The target is the bleomycin resistance protein from Streptomyces.

Target sequence: MSAERAVPVLRVRDMDTSLPWYARLGFHPRWEHRFGPGFPRYAELARGPVRLHLSEHGGDAPPDGLVYLRLADPGAVAAEFGARLRDQPWGPEAELRDPDGNRLRVGPLDD

Starting binder sequence: MPRLKNLKIEAAEIVKDGEFLNLKIKARDEDGRKWNLQAFYSRDLDTILTIAVLDEKGNLHEEFISDAKEQVFKWFKRIGGKKYLEN

Structure prediction before any mutation:
Amino acid sequence: MSAERAVPVLRVRDMDTSLPWYARLGFHPRWEHRFGPGFPRYAELARGPVRLHLSEHGGDAPPDGLVYLRLADPGAVAAEFGARLRDQPWGPEAELRDPDGNRLRVGPLDD
Amino acid sequence: MPRLKNLKIEAAEIVKDGEFLNLKIKARDEDGRKWNLQAFYSRDLDTILTIAVLDEKGNLHEEFISDAKEQVFKWFKRIGGKKYLEN
């Protein structure tokens, strides 16, 4: 039985730059697509059950995307990136910026 | 705000690749310009994940992706795209 899900799509300029950065966040490619040599790339990344899509295509997603991730290890993620886990009115949060300016807010699993 | 309107699909090749369909489409716009479209369709998400819009010289036109996705998706549904979803 399938479950409802969301798959955010983020604009990136260069998959070769983005994939290593997202690997530090625990995301690894499940597949990558390109129509042919020289075409922009499109990929699905996974961290456990969480999916993100990255697109080099200019019209698939706007720049400066924002995703809130509820993860099991927000402290470890913050440490990996040298970011602070700050107390917000809605809970602890770290904000990361990928190489293209997309913002990834990382908080705990509860709620 | 550039638009690509009223595409007429003149030929299409649909190739299955697991959960995906690769669509190669020849179309003509309302001004008579010819376009080559390549669409990456996800059967799992029932949507076009991305599309390449090429003019006759092979130049990529990212400004038309949104218009092209919409019109190709509508065309795909009209031709009974469900037969490609059930395998």

All structures and binding effects described here are computed predictions, not experimental measurements.

## Mutant 1: F20M/N22Q/F40W

The binder's Phe20 rests on target Trp31, Asn22 grazes target His33, and Phe40 covers target Trp31, His33 and Phe35. With these replacements, the binder is predicted to be on par with the incumbent, the starting design, which stays. Met20 and Trp40 keep the old contacts, while Gln22 hydrogen-bonds to His33 and reaches Phe35. This aromatic patch seems to accept other large nonpolar side chains.

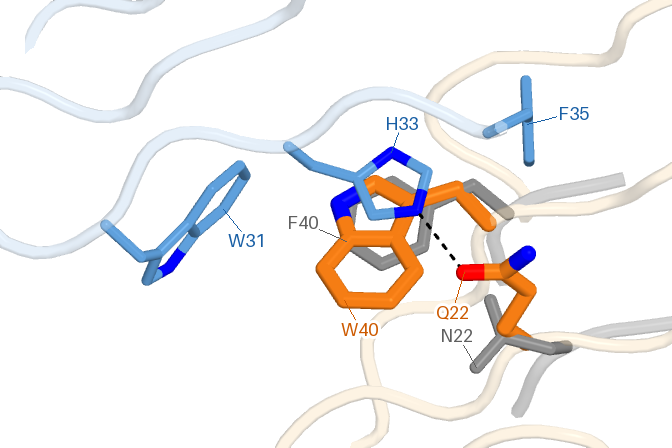
F40W and N22Q beside target Trp31, His33 and Phe35, with old side chains gray, new ones orange and target residues blue. These views use one predicted model apiece and draw its polar contacts as dashes; a bond that most other predictions lack is treated as absent in the text.

## Mutant 2: I65E

Ile65, in the binder's first helix, lies against target Gly59. With I65E, the modelled hold on the target tightens, and this mutant becomes the incumbent. Glu65 still touches Gly59, adds contact with target His57, and hydrogen-bonds to both His57 and the Gly59 backbone. Glycine leaves its backbone exposed to polar partners, and the new bonds probably outweigh repulsion from nearby target Asp60.

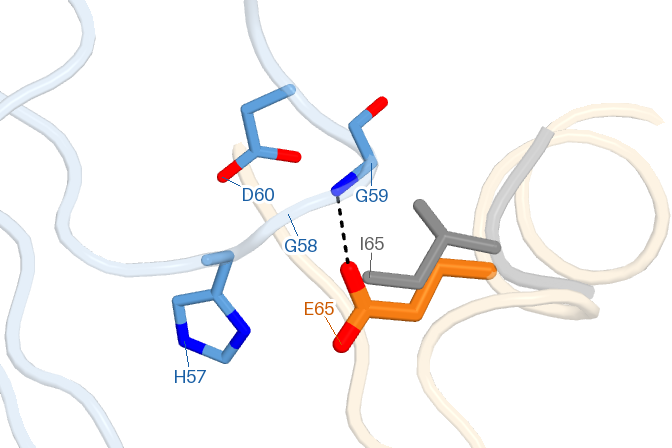
I65E with target His57, Gly58, Gly59 and Asp60.

## Mutant 3: I51H

Ile51, on the binder's fourth strand, only brushes target Phe35 and His57. The predicted change in binding for I51H is a large decrease. His51 is just as peripheral, but binder Glu65 loses its hold on His57. Exchanging a branched, strand-favoring residue for a polar ring may disturb the neighboring structure.

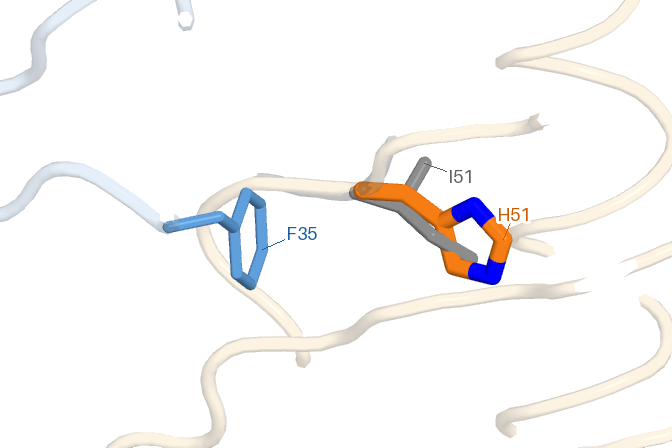
I51H near target Phe35.

## Mutant 4: F20L/F40L/E62S

The binder's Phe20 and Phe40 share target Trp31, with Phe40 also covering His33 and Phe35, while Glu62 skims target Pro40 and Glu56 through Gly58. The computed verdict is greatly reduced binding. Both leucines keep their predecessors' partners, Ser62 has no lasting contact, and binder Glu65 disengages from target His57. Shrinking two aromatic residues together may thin the packing, but no single replacement can be blamed.

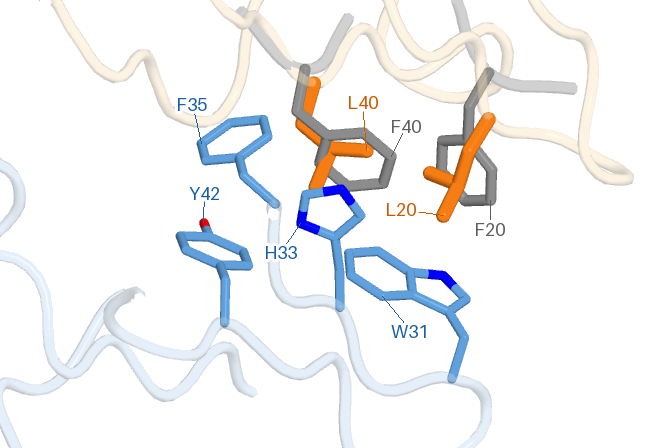
F40L and F20L with target Trp31, His33, Phe35 and Tyr42.

## Mutant 5: F40L

Here only Phe40 changes, on the binder's third strand opposite target Trp31, His33 and Phe35. The expected consequence for complex formation is little difference, and the incumbent stays. Leu40 gives up Trp31 but retains the other two. A ring appears dispensable here, and F40L alone does not account for the previous mutant's loss.

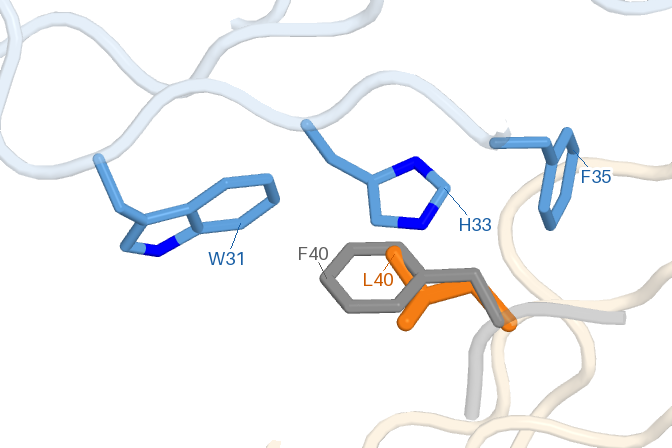
F40L facing target Trp31, His33 and Phe35.

## Mutant 6: L45P/A52F/L54Y

The binder's loop residue Leu45 lightly touches target Arg5, Val7 and His53. On the fourth strand, Ala52 meets target Phe35 and Phe39, and Leu54 meets Phe39. These replacements are predicted to weaken binding severely. No reliable bound arrangement emerges, so there are no contacts to interpret. The larger rings might crowd the target's phenylalanines, or proline might distort the loop.

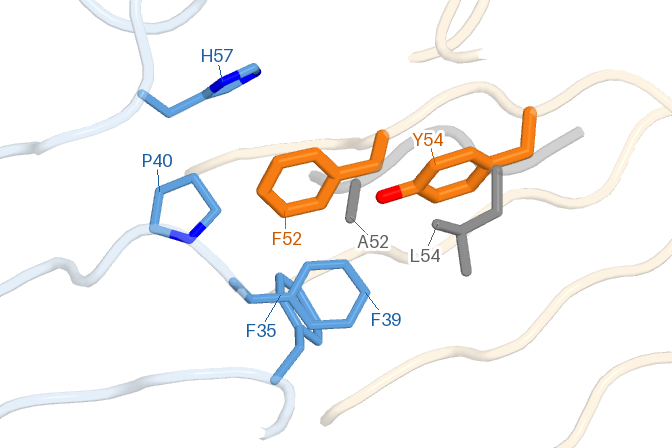
A52F and L54Y with target Phe35, Phe39, Pro40 and His57.

## Mutant 7: T50H

Thr50, on the binder's fourth strand, nestles against target Phe35, Tyr42 and His57 and hydrogen-bonds to His57 and Asp60. T50H likely makes a poorer binder than the incumbent. His50 keeps the packing and the His57 bond, and gains a bond to target His33, but loses the one to Asp60. Binder Leu49 also parts from target His53. Reaching more residues apparently does not make up for threonine's compact fit.

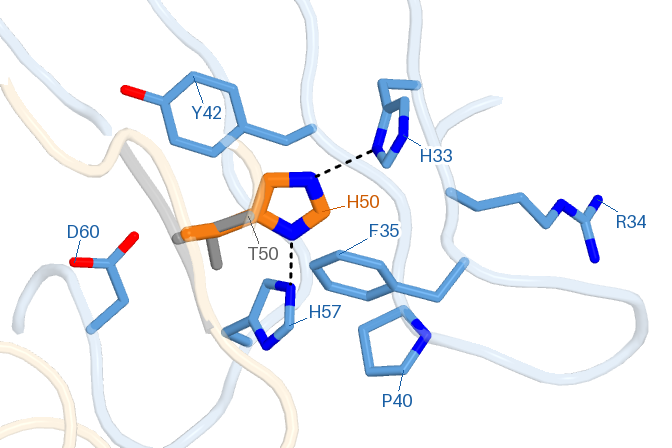
T50H among target His33, Arg34, Phe35, Pro40, Tyr42, His57 and Asp60.

## Mutant 8: T50S

This replacement removes the methyl group from binder Thr50, which combines packing with hydrogen bonds to target His57 and Asp60. The predicted hold loosens sharply. Ser50 keeps a hydroxyl yet makes neither bond, and loses target Phe35 and Tyr42, touching only His57. The methyl probably both fills space and orients the hydroxyl.

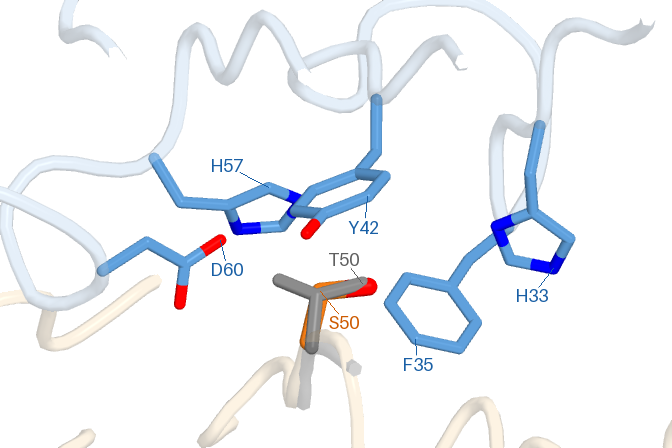
T50S with target His33, Phe35, Tyr42, His57 and Asp60.

## Mutant 9: L49W

The binder's Leu49 sits among Trp31, Tyr42 and His53, all on target strands. For L49W, computed binding drops steeply. The complex cannot be modelled with confidence. A plausible reading is that tryptophan is too bulky for a space that leucine already fills.

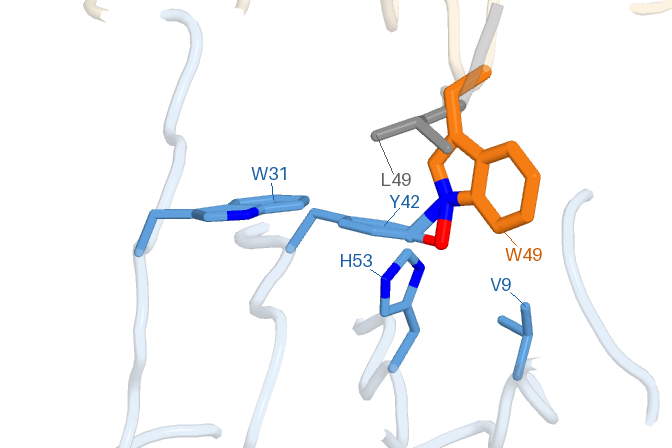
L49W with target Val9, Trp31, Tyr42 and His53.

## Mutant 10: F20R

Phe20, on the binder's second strand, leans on target Trp31. The predicted verdict on F20R is reduced binding. Arg20 still touches Trp31. Although arginine can stack on tryptophan, a flexible, charged side chain may cover this ring less well than a nonpolar one.

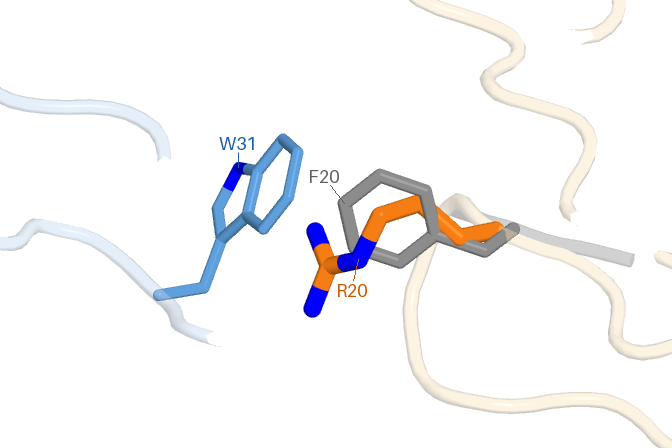
F20R beside target Trp31.

## Mutant 11: L45I/A52R/L54I

The binder's Leu45 is marginal to the interface, whereas Ala52 contacts target Phe35 and Phe39, and Leu54 contacts Phe39. The modelled consequence for complex formation is a large loss. Ile45 stays marginal, Arg52 trades Phe39 for target His57, and Ile54 has no stable partner. Binder Thr50 also loses His57. Arginine may be displacing it, though the three effects cannot be separated.

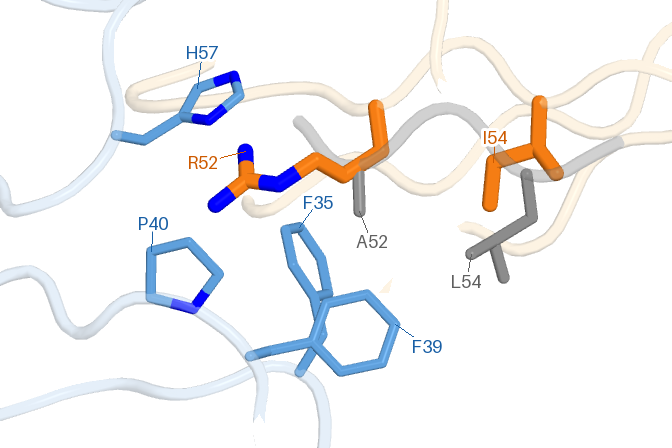
A52R and L54I with target Phe35, Phe39, Pro40 and His57.

## Mutant 12: A39S

Ala39, on the binder's third strand, makes only glancing contact with target Phe35. A39S is predicted to leave binding about the same and is not carried forward. Ser39 is equally remote, so its hydroxyl presumably has little to act on.

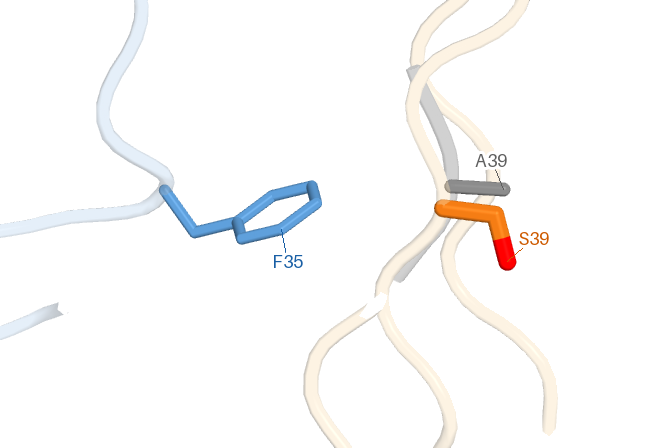
A39S near target Phe35.

## Mutant 13: F20L/I51M/E65T

The binder's Phe20 touches target Trp31, Ile51 grazes target Phe35 and His57, and Glu65 bonds to target His57 and Gly59. This mutant is likely a far poorer binder than the incumbent. Leu20 and Met51 keep similar contacts, but Thr65 makes no lasting ones, and binder Lys69 loses its salt bridge to target Asp60. Threonine may be too short to reach the loop, although the other replacements could contribute.

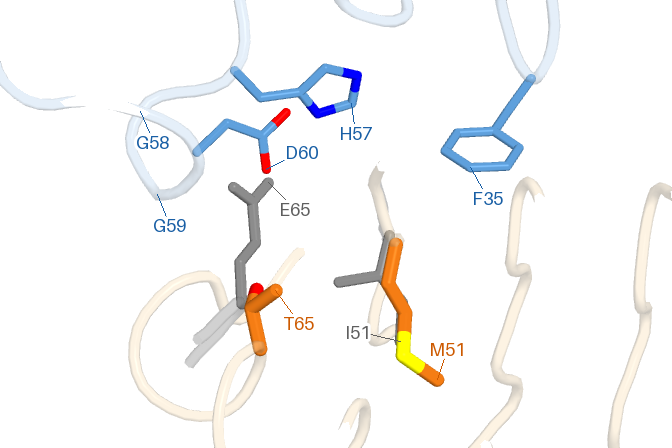
E65T and I51M with target Phe35, His57, Gly58, Gly59 and Asp60.

## Mutant 14: Q38F/E62D/S66P

The binder's Gln38 lies on target Phe35, while in the first helix Glu62 and Ser66 skim the target loop around Gly58 and Gly59. The computed hold is essentially unchanged, so the incumbent stays. Phe38 touches Phe35 and adds target Phe39, Asp62 settles against Gly58, and Pro66 against Gly59. Binder Leu60 loses Phe39, which may offset these gains.

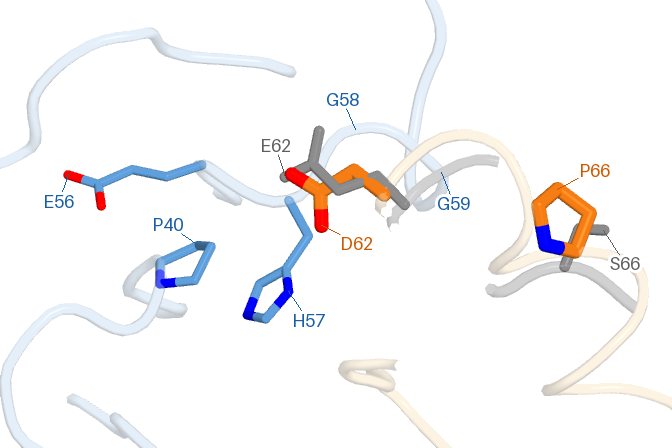
E62D and S66P with target Pro40, Glu56, His57, Gly58 and Gly59.

## Mutant 15: F40N

Binder Phe40 spans the rings of target Trp31, His33 and Phe35. The expected change in binding for F40N is a large decrease. No dependable placement on the target is found. Since leucine is tolerated here, as is tryptophan in a combination, the likely problem is putting a small polar amide against aromatic surfaces.

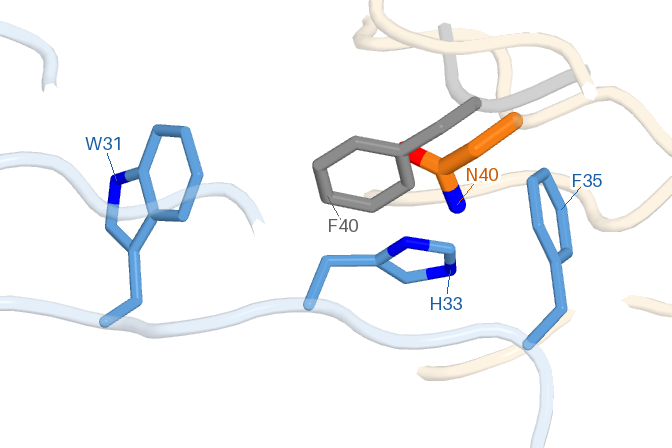
F40N with target Trp31, His33 and Phe35.

## Mutant 16: E62D/S66P/L85F

The binder's Glu62 and Ser66 only brush the target, and Leu85, in the second helix, has no steady contact with it. The predicted verdict is improved binding, and this mutant becomes the incumbent. Asp62 and Pro66 again meet target Gly58 and Gly59, while Phe85 stays off the interface. Binder Leu60 now touches both target Phe39 and Pro40. The difference from mutant 14 could come from keeping Gln38 or from an indirect effect of Phe85, so no one replacement earns the credit.

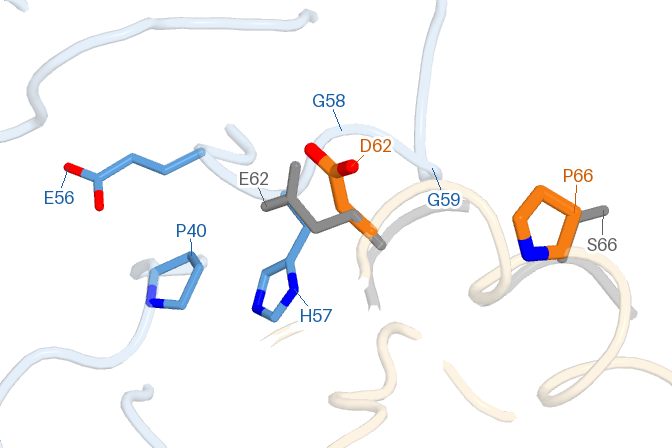
E62D and S66P beside target Pro40, Glu56, His57, Gly58 and Gly59.

## Mutant 17: P66D

The binder's Pro66 rests on target Gly59. The computed consequence of P66D for complex formation is a large loss. Asp66 hardly reaches Gly59, and binder Asp44 loses a backbone hydrogen bond to target Arg5. Proline's ring probably suits the flat glycine surface better than a carboxylate, which also adds negative charge in the vicinity of target Asp60.

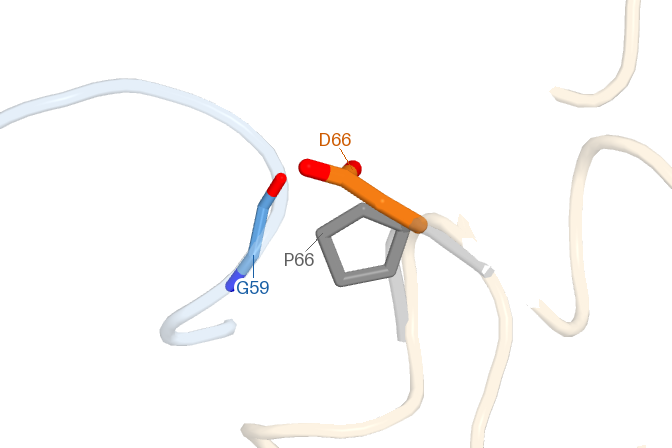
P66D next to target Gly59.

## Mutant 18: L49K

Binder Leu49 fills the space bounded by target Trp31, Tyr42 and His53. L49K is predicted to weaken binding greatly. As with tryptophan, no trustworthy complex results. Burying lysine's charge is probably costly, suggesting that this site selects for both size and nonpolar character.

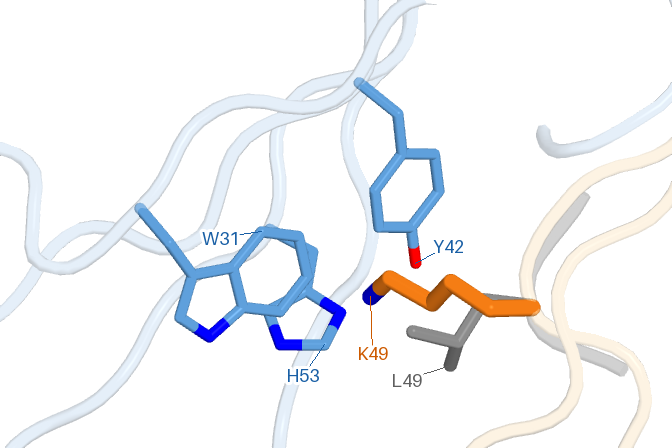
L49K laid onto the earlier design's pose, with target Trp31, Tyr42 and His53.

## What this target wants

The best design is mutant 16, which carries E62D/I65E/S66P/L85F relative to the start and is predicted to bind far better than the starting design.

Final binder sequence: MPRLKNLKIEAAEIVKDGEFLNLKIKARDEDGRKWNLQAFYSRDLDTILTIAVLDEKGNLHDEFEPDAKEQVFKWFKRIGGKKYFEN

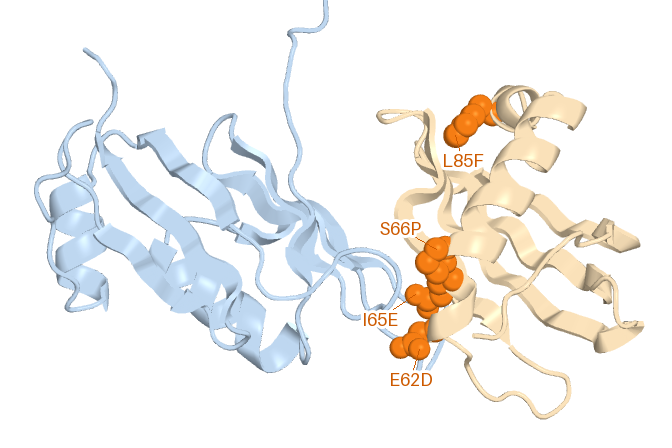
The whole final complex, with the target pale blue, the binder pale orange and the side chains that differ from the start as orange spheres.

Against the target's aromatic patch, the predictions favor well-fitted nonpolar side chains: leucine at binder position 49, a sizeable hydrophobic residue at 40, and phenylalanine over arginine at 20. They favor threonine at 50, where it packs on target Phe35 and Tyr42 while bonding to His57 and Asp60. Binder Ile51 is best kept despite its slight side-chain contact. So are Ala52 and Leu54 opposite target Phe39, although these are tested only in combinations.

Along the target loop from His57 to Asp60, the predictions favor hydrogen bonds and close fit. Binder Glu65 is the one replacement that helps on its own, and Asp62 and Pro66, adopted together with Phe85, lie against the glycines. Salt bridges from binder Lys69 to target Asp60 and from binder Asp44 to target Arg5 persist from the start.

The models disfavor bulk or charge at binder position 49, a small polar residue at 40, serine or histidine at 50, histidine at 51 and aspartate at 66. Added contacts alone do not ensure a predicted gain, particularly when a neighboring residue loses its own.